Varying a minibinder against a Streptomyces primase/polymerase protein

A tyrosine on one strand of the target offered a binder three things at once: a ring to lean on, a hydroxyl for hydrogen bonding and a backbone to pair with. The target was a Streptomyces DNA primase/polymerase bifunctional N-terminal domain-containing protein, and its partner an 88-residue minibinder. All structures and outcomes here were computed predictions, with no experiment behind them.

Target sequence: MSIAPEAVRREAVAAWLAGSLNRPRNAHQEWTAYGVALLALGRRFSAVRLAEELVRAAARSTDTAAVNNALHGPVIHDPRGQWFYALVPSAPPVQDLGPYAAHLGLGCYLGVPRVSDNRPDRLASYWVIPPSAPGALCDPDRVIGLIEAGSAALGEGGASG

Starting binder: MKKEEIVKKVKEFVKKEYGVTEMSLLLFDDGDARVVNVFFKDGENVRAFVVFVDEEKKTVYKANGSDGTIKASLAKESIDTVTDNEED

In silico complex, binder last:
Amino acid sequence: MSIAPEAVRREAVAAWLAGSLNRPRNAHQEWTAYGVALLALGRRFSAVRLAEELVRAAARSTDTAAVNNALHGPVIHDPRGQWFYALVPSAPPVQDLGPYAAHLGLGCYLGVPRVSDNRPDRLASYWVIPPSAPGALCDPDRVIGLIEAGSAALGEGGASG
Amino acid sequence: MKKEEIVKKVKEFVKKEYGVTEMSLLLFDDGDARVVNVFFKDGENVRAFVVFVDEEKKTVYKANGSDGTIKASLAKESIDTVTDNEED
């Protein structure tokens, strides 16, 4: 078993993520010191915050396979806060997502675990789906589709049709 | 606001909101914004989030976004530092 090609990929992904900051070294310092880095949203990428109950309703479970089938892109799970975060292109912002989701863009920050932290944990954030390559992001249309499916299953109608 | 005042107000905020007095703070400018990254131990986890400084009101507020949470056993440094992360 070789670890070197995967480690090189993880380093490239981490470097790309850190580039969201004007000072990327801050991210690397924080990952080294604390295991989590606070990355800026709305520049290189944004995030759509999704309630756990929304994801469960839309996908029937919150495991990796279900989330991957729905989103096909990088997703963080924060089990303490009961949120999923799908990483999406920074523009255009997605708005009016109902009570179970929110677009997090410019002016927001996201606590991002090390790319290597991809195993479920009861209280710690982790990558359900780490980015497959630098620049790999979720398709916003898939994220919107998941929100619509989940909202319908939960009985929440859209504010506008 | 001076660095010392910012640190004091952030520590007061964290104590009031989370009941915690030991924390690490990384202060830096991110564009025009003065930003403080906050890290503290909460049981077996480290919590992480961003605080902005409101220079006009002389106050601090938590940025929108998400907290980070990781197992405390993965943190390599002491949680009780203040760092001003400006590269020379």

That tyrosine was Tyr109. Each step mutated the incumbent, the best design so far, and was judged against it.

The first step changed aspartate 30 to tryptophan and glutamate 87 to glycine, and the modelled interaction got weaker. Binder Asp30 had formed a salt bridge with target Arg43 and hydrogen bonds with Asn22 and Tyr109, whereas tryptophan offered only packing. Gly87 also lost a backbone hydrogen bond to target Arg23, so either mutation could have been responsible.

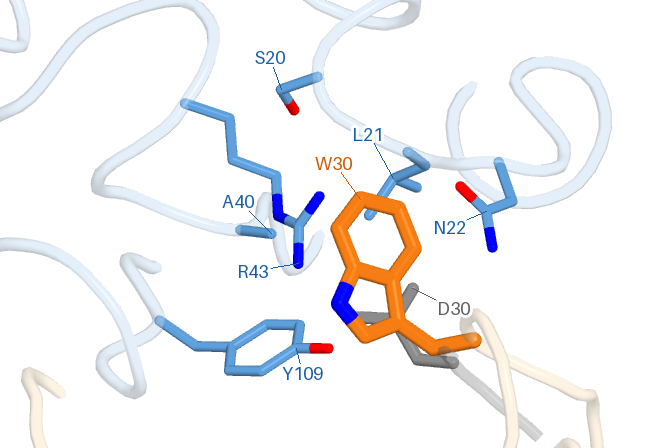
Aspartate 30 to tryptophan, with the old side chain gray, the new one orange, and target residues including Asn22, Arg43 and Tyr109 blue. The close-ups each come from a single predicted structure, whose polar contacts are dashed; only those that persist from model to model count as bonds in the text.

Mutating leucine 26 to valine and aspartate 30 to histidine left the modelled interaction about the same. The shorter valine scarcely reached target Glu30. Histidine kept a hydrogen bond to target Arg43, suggesting that a polar contact could suffice there.

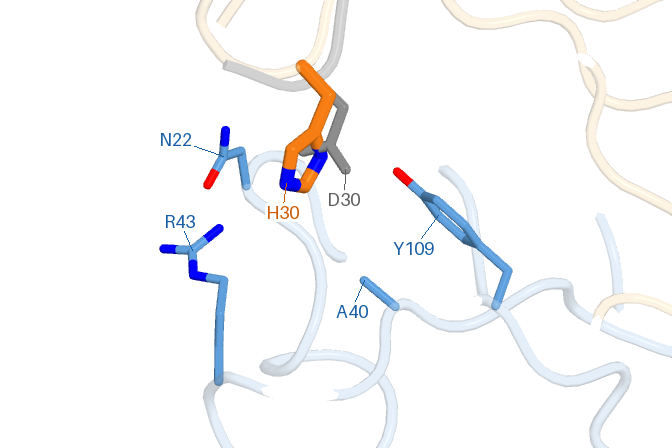
Aspartate 30 to histidine, beside target Asn22, Arg43 and Tyr109.

Asparagine 37 to isoleucine made the modelled interaction far weaker. On the binder's second strand, Asn37 had hydrogen-bonded to target Glu30 and rested against Leu38. Isoleucine's side chain cannot make that bond, a plausible cause, although the variant could not be placed reliably on the target.

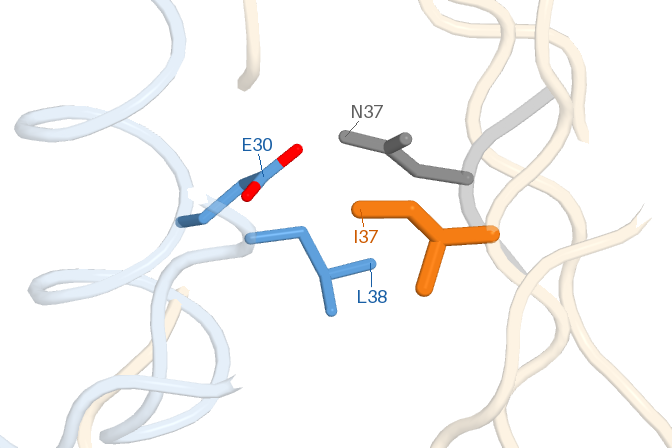
Asparagine 37 to isoleucine, overlaid on the earlier pose, with target Glu30 and Leu38.

The next step combined asparagine 37 to arginine, phenylalanine 49 to leucine, serine 66 to phenylalanine and lysine 76 to arginine. The modelled interaction weakened. Arg37 formed a salt bridge with target Glu30, and Phe66 covered more surface but gave up serine's hydrogen bond to target Tyr85. The binder's tail also lost hydrogen bonds to target Arg23 and Gln29, leaving no single culprit.

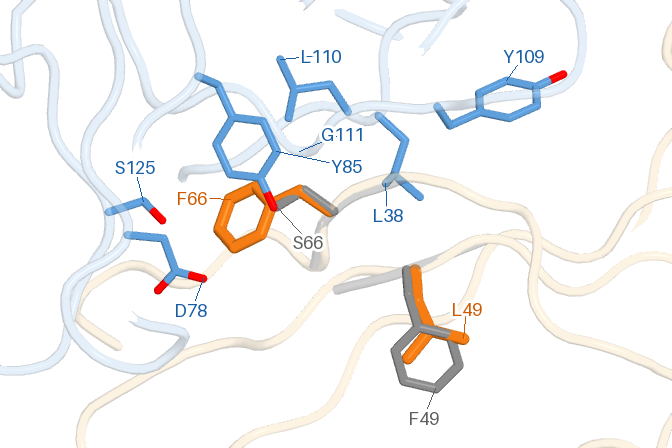
Serine 66 to phenylalanine and phenylalanine 49 to leucine, near target Leu38, Tyr85 and Leu110.

With asparagine 45 to tyrosine, the modelled interaction grew stronger, and this variant became the incumbent. On the binder's third strand, asparagine had only grazed target Leu123 and Ala124. Tyrosine lay against both and hydrogen-bonded to Asp121 in the same target loop. Its reach and hydroxyl-tipped ring probably suited this partly nonpolar, partly acidic patch.

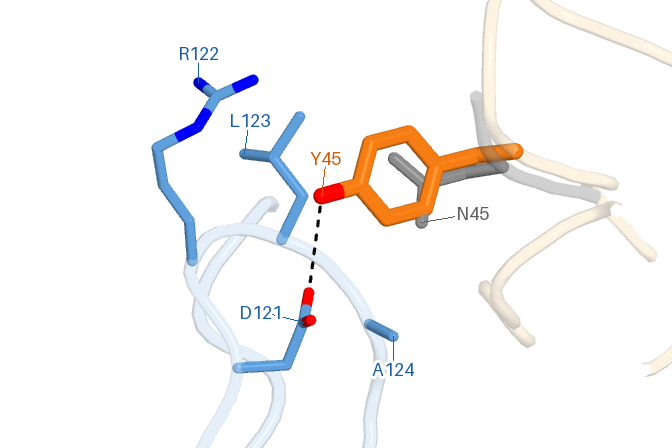
Asparagine 45 to tyrosine, with target Asp121, Leu123 and Ala124.

Changing threonine 69 to histidine, on the fifth strand, weakened the modelled interaction. Histidine hydrogen-bonded to target Asp78 instead of Arg80 and no longer rested on Ala124. Binder Tyr45 and Asp67 also lost polar contacts, so the ring may have disturbed its surroundings.

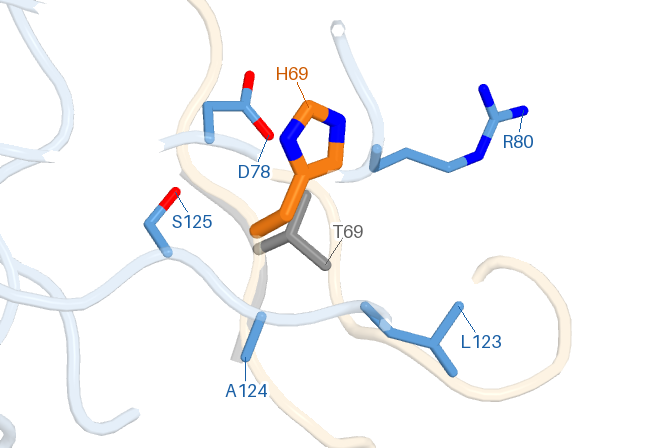
Threonine 69 to histidine, among target Asp78, Arg80 and Ala124.

Alanine 48 to tryptophan also gave a weaker modelled interaction. The indole reached beyond target Leu38 to Val36 and Gly111, but binder Ser66 lost its backbone bond to Gly111, and two polar links to target Arg80 disappeared. Crowding was a likely explanation.

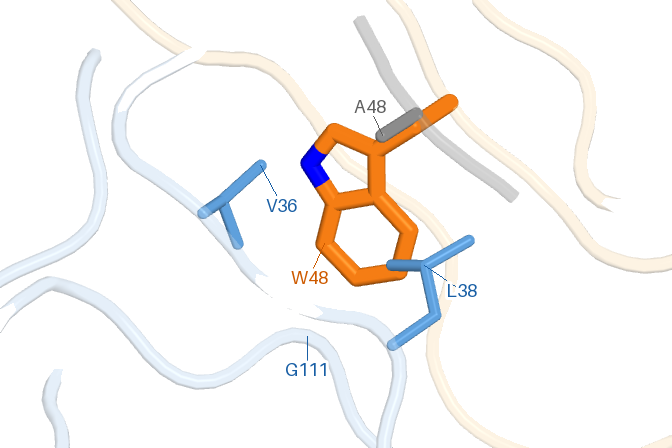
Alanine 48 to tryptophan, with target Val36, Leu38 and Gly111.

After leucine 74 to tyrosine and alanine 75 to valine, both in a binder loop, the modelled interaction was essentially unchanged. Tyr74 settled against target Arg114, and Val75 touched target Tyr34 as alanine had. Neither mutation was kept.

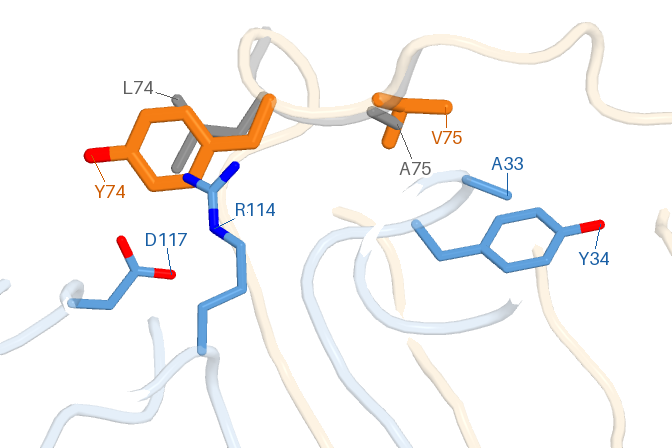
Leucine 74 to tyrosine and alanine 75 to valine, near target Tyr34 and Arg114.

Glycine 68 to tyrosine and isoleucine 70 to threonine together strengthened the modelled interaction, and both were carried forward. Where glycine had made little contact, Tyr68 met target Leu38, Tyr85, Leu110 and Gly111 and hydrogen-bonded to the Tyr109 backbone, which lost its bonds to binder Asn64 and Ser66. Thr70 added a hydrogen bond to the backbone of target Tyr34. Either fifth-strand mutation could have supplied the gain.

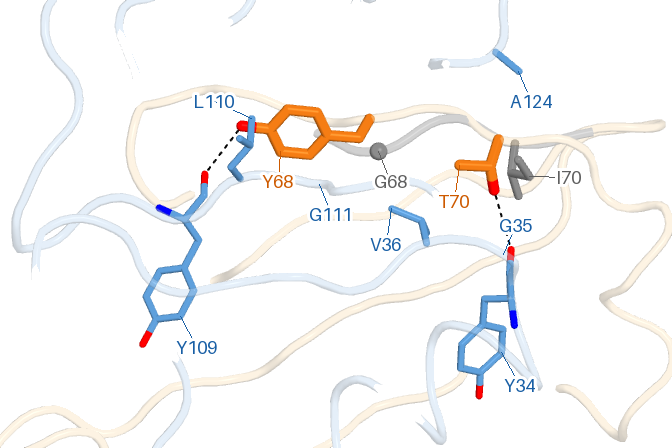
Glycine 68 to tyrosine and isoleucine 70 to threonine, with target Tyr34, Val36 and Tyr109.

Leucine 26 to isoleucine made no appreciable difference to the modelled interaction. This first-strand side chain shifted from target Asn26 to Glu30, apparently an even trade, and the incumbent stayed.

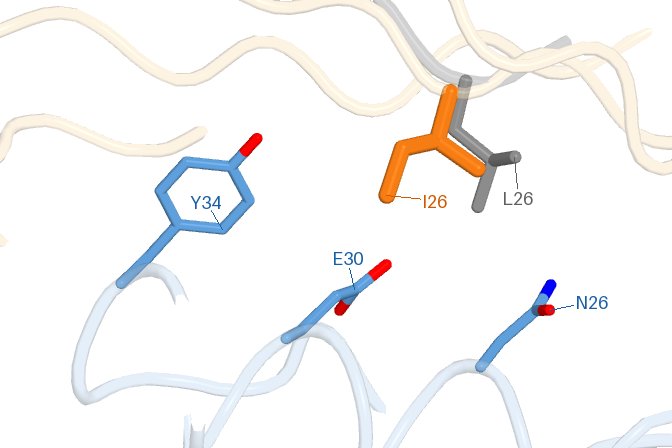
Leucine 26 to isoleucine, beside target Asn26, Glu30 and Tyr34.

Next came serine 24 to glycine, arginine 47 to tyrosine, threonine 69 to serine and alanine 75 to serine, and the modelled interaction got weaker. Tyr47 removed a positive charge close to target Arg80, and Ser69 hydrogen-bonded to that arginine. However, Gly24 gave up both a hydrogen bond and packing with target Tyr34, which may have outweighed those changes.

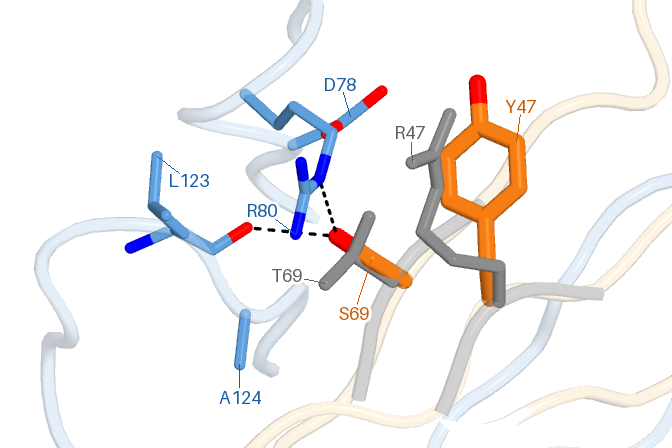
Threonine 69 to serine and arginine 47 to tyrosine, near target Arg80 and Leu123.

Combining leucine 26 to isoleucine, valine 50 to alanine, phenylalanine 52 to isoleucine and tyrosine 68 to glycine produced a stronger modelled interaction and a new incumbent. The smaller Ala50 and Ile52 still touched target Tyr109, which gained a contact with binder Ala63 and regained its backbone bond to binder Asn64. Tyr68's broad contacts vanished, so less bulk perhaps let the binder sit better around Tyr109. Only Ile26 had been tried alone, with little effect.

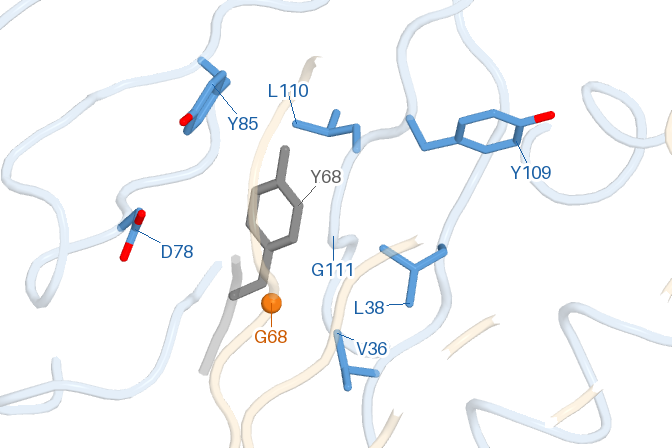
Tyrosine 68 to glycine, with target Leu38, Tyr85, Tyr109 and Gly111.

With threonine 70 to serine and aspartate 84 to asparagine, the modelled interaction held level. Ser70 preserved the contacts with target Gly35 and Val36 and hydrogen-bonded to the Tyr34 backbone, while binder position 84 made no lasting contact in either form.

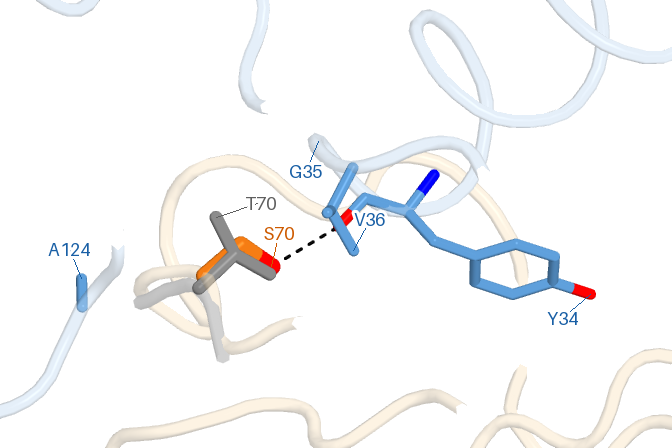
Threonine 70 to serine, beside target Tyr34, Gly35 and Val36.

Threonine 69 to asparagine with lysine 71 to leucine likewise left the modelled interaction much as it was. Asn69 retained the backbone pairing with target Ser125. Leu71 lost a salt bridge to target Asp121, suggesting that it was dispensable or compensated for.

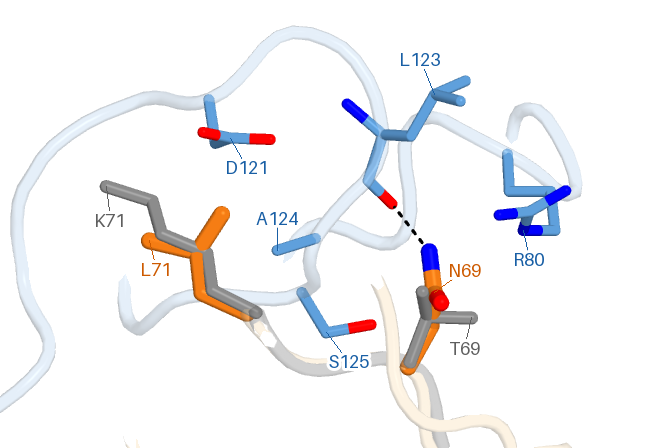
Threonine 69 to asparagine and lysine 71 to leucine, near target Arg80, Asp121 and Ser125.

A step joining phenylalanine 39 to tyrosine, alanine 48 to leucine, glutamate 77 to valine and serine 78 to glutamine weakened the modelled interaction. Tyr39 gained a hydrogen bond to target Glu30, and Leu48 added packing. Against that, Val77 lost the backbone bond to target Ala33, and binder Ser24 came away from target Tyr34. A looser hold on this helix may have been the cost.

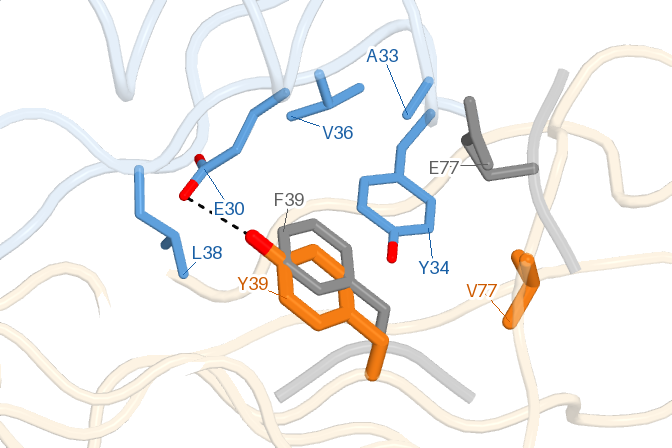
Phenylalanine 39 to tyrosine and glutamate 77 to valine, with target Glu30, Ala33 and Tyr34.

When asparagine 37 to tyrosine, phenylalanine 39 to histidine, aspartate 67 to threonine and glutamate 87 to tryptophan came together, the modelled interaction became far weaker. Binder position 37 lost its hydrogen bond to target Glu30, although His39 made one, and Trp87 forfeited a salt bridge with target Arg23. The earlier isoleucine result made position 37 a suspect, without settling the matter.

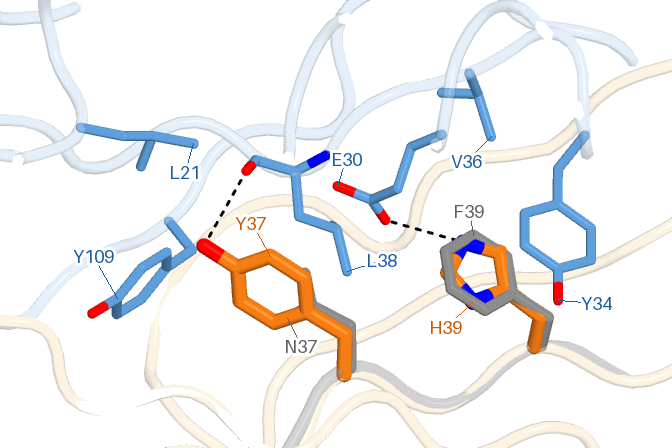
Asparagine 37 to tyrosine and phenylalanine 39 to histidine, near target Glu30, Tyr34 and Leu38.

Glutamate 77 to lysine hardly altered the modelled interaction. The backbone bond to target Ala33 and the packing against Ala33 and Tyr34 survived the charge reversal, so charge there seemed to matter little.

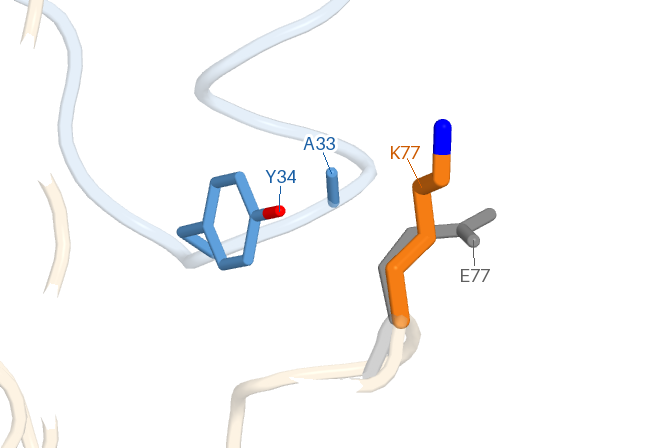
Glutamate 77 to lysine, beside target Ala33 and Tyr34.

The best design overall carried leucine 26 to isoleucine, asparagine 45 to tyrosine, valine 50 to alanine, phenylalanine 52 to isoleucine and isoleucine 70 to threonine. Its modelled interaction was far stronger than the starting binder's, and its interface was predicted with confidence.

Final binder: MKKEEIVKKVKEFVKKEYGVTEMSLILFDDGDARVVNVFFKDGEYVRAFAVIVDEEKKTVYKANGSDGTTKASLAKESIDTVTDNEED

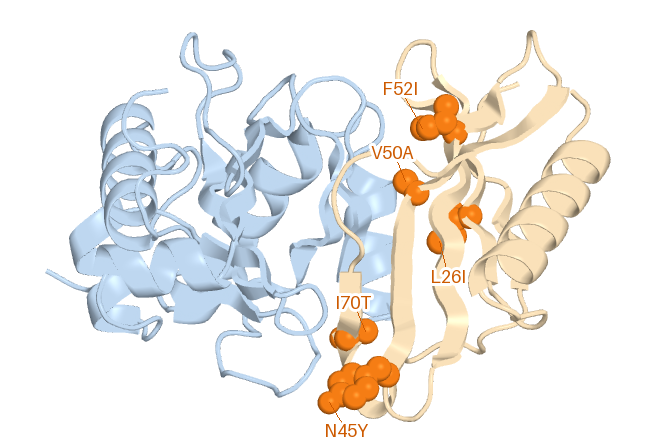
The final complex, with the target pale blue, the binder pale orange and side chains that differ from the start as orange spheres.

Against this target, the predictions most directly favored two binder residues: Asn37, hydrogen-bonding to target Glu30, and Tyr45, spanning target Asp121, Leu123 and Ala124. Combined mutations gave more tentative support to compact Ala50, Ile52 and Gly68 around the target's Tyr109 strand, a small hydroxyl-bearing residue at binder position 70, Ser24 against target Tyr34, and a polar residue at position 30 facing target Arg43. The favored designs also kept backbone bonds to target Ala33 and Ser125. The predictions discouraged replacing binder Asn37, putting histidine at position 69 or adding bulk at position 48, and extra packing often failed to pay when existing hydrogen bonds were lost.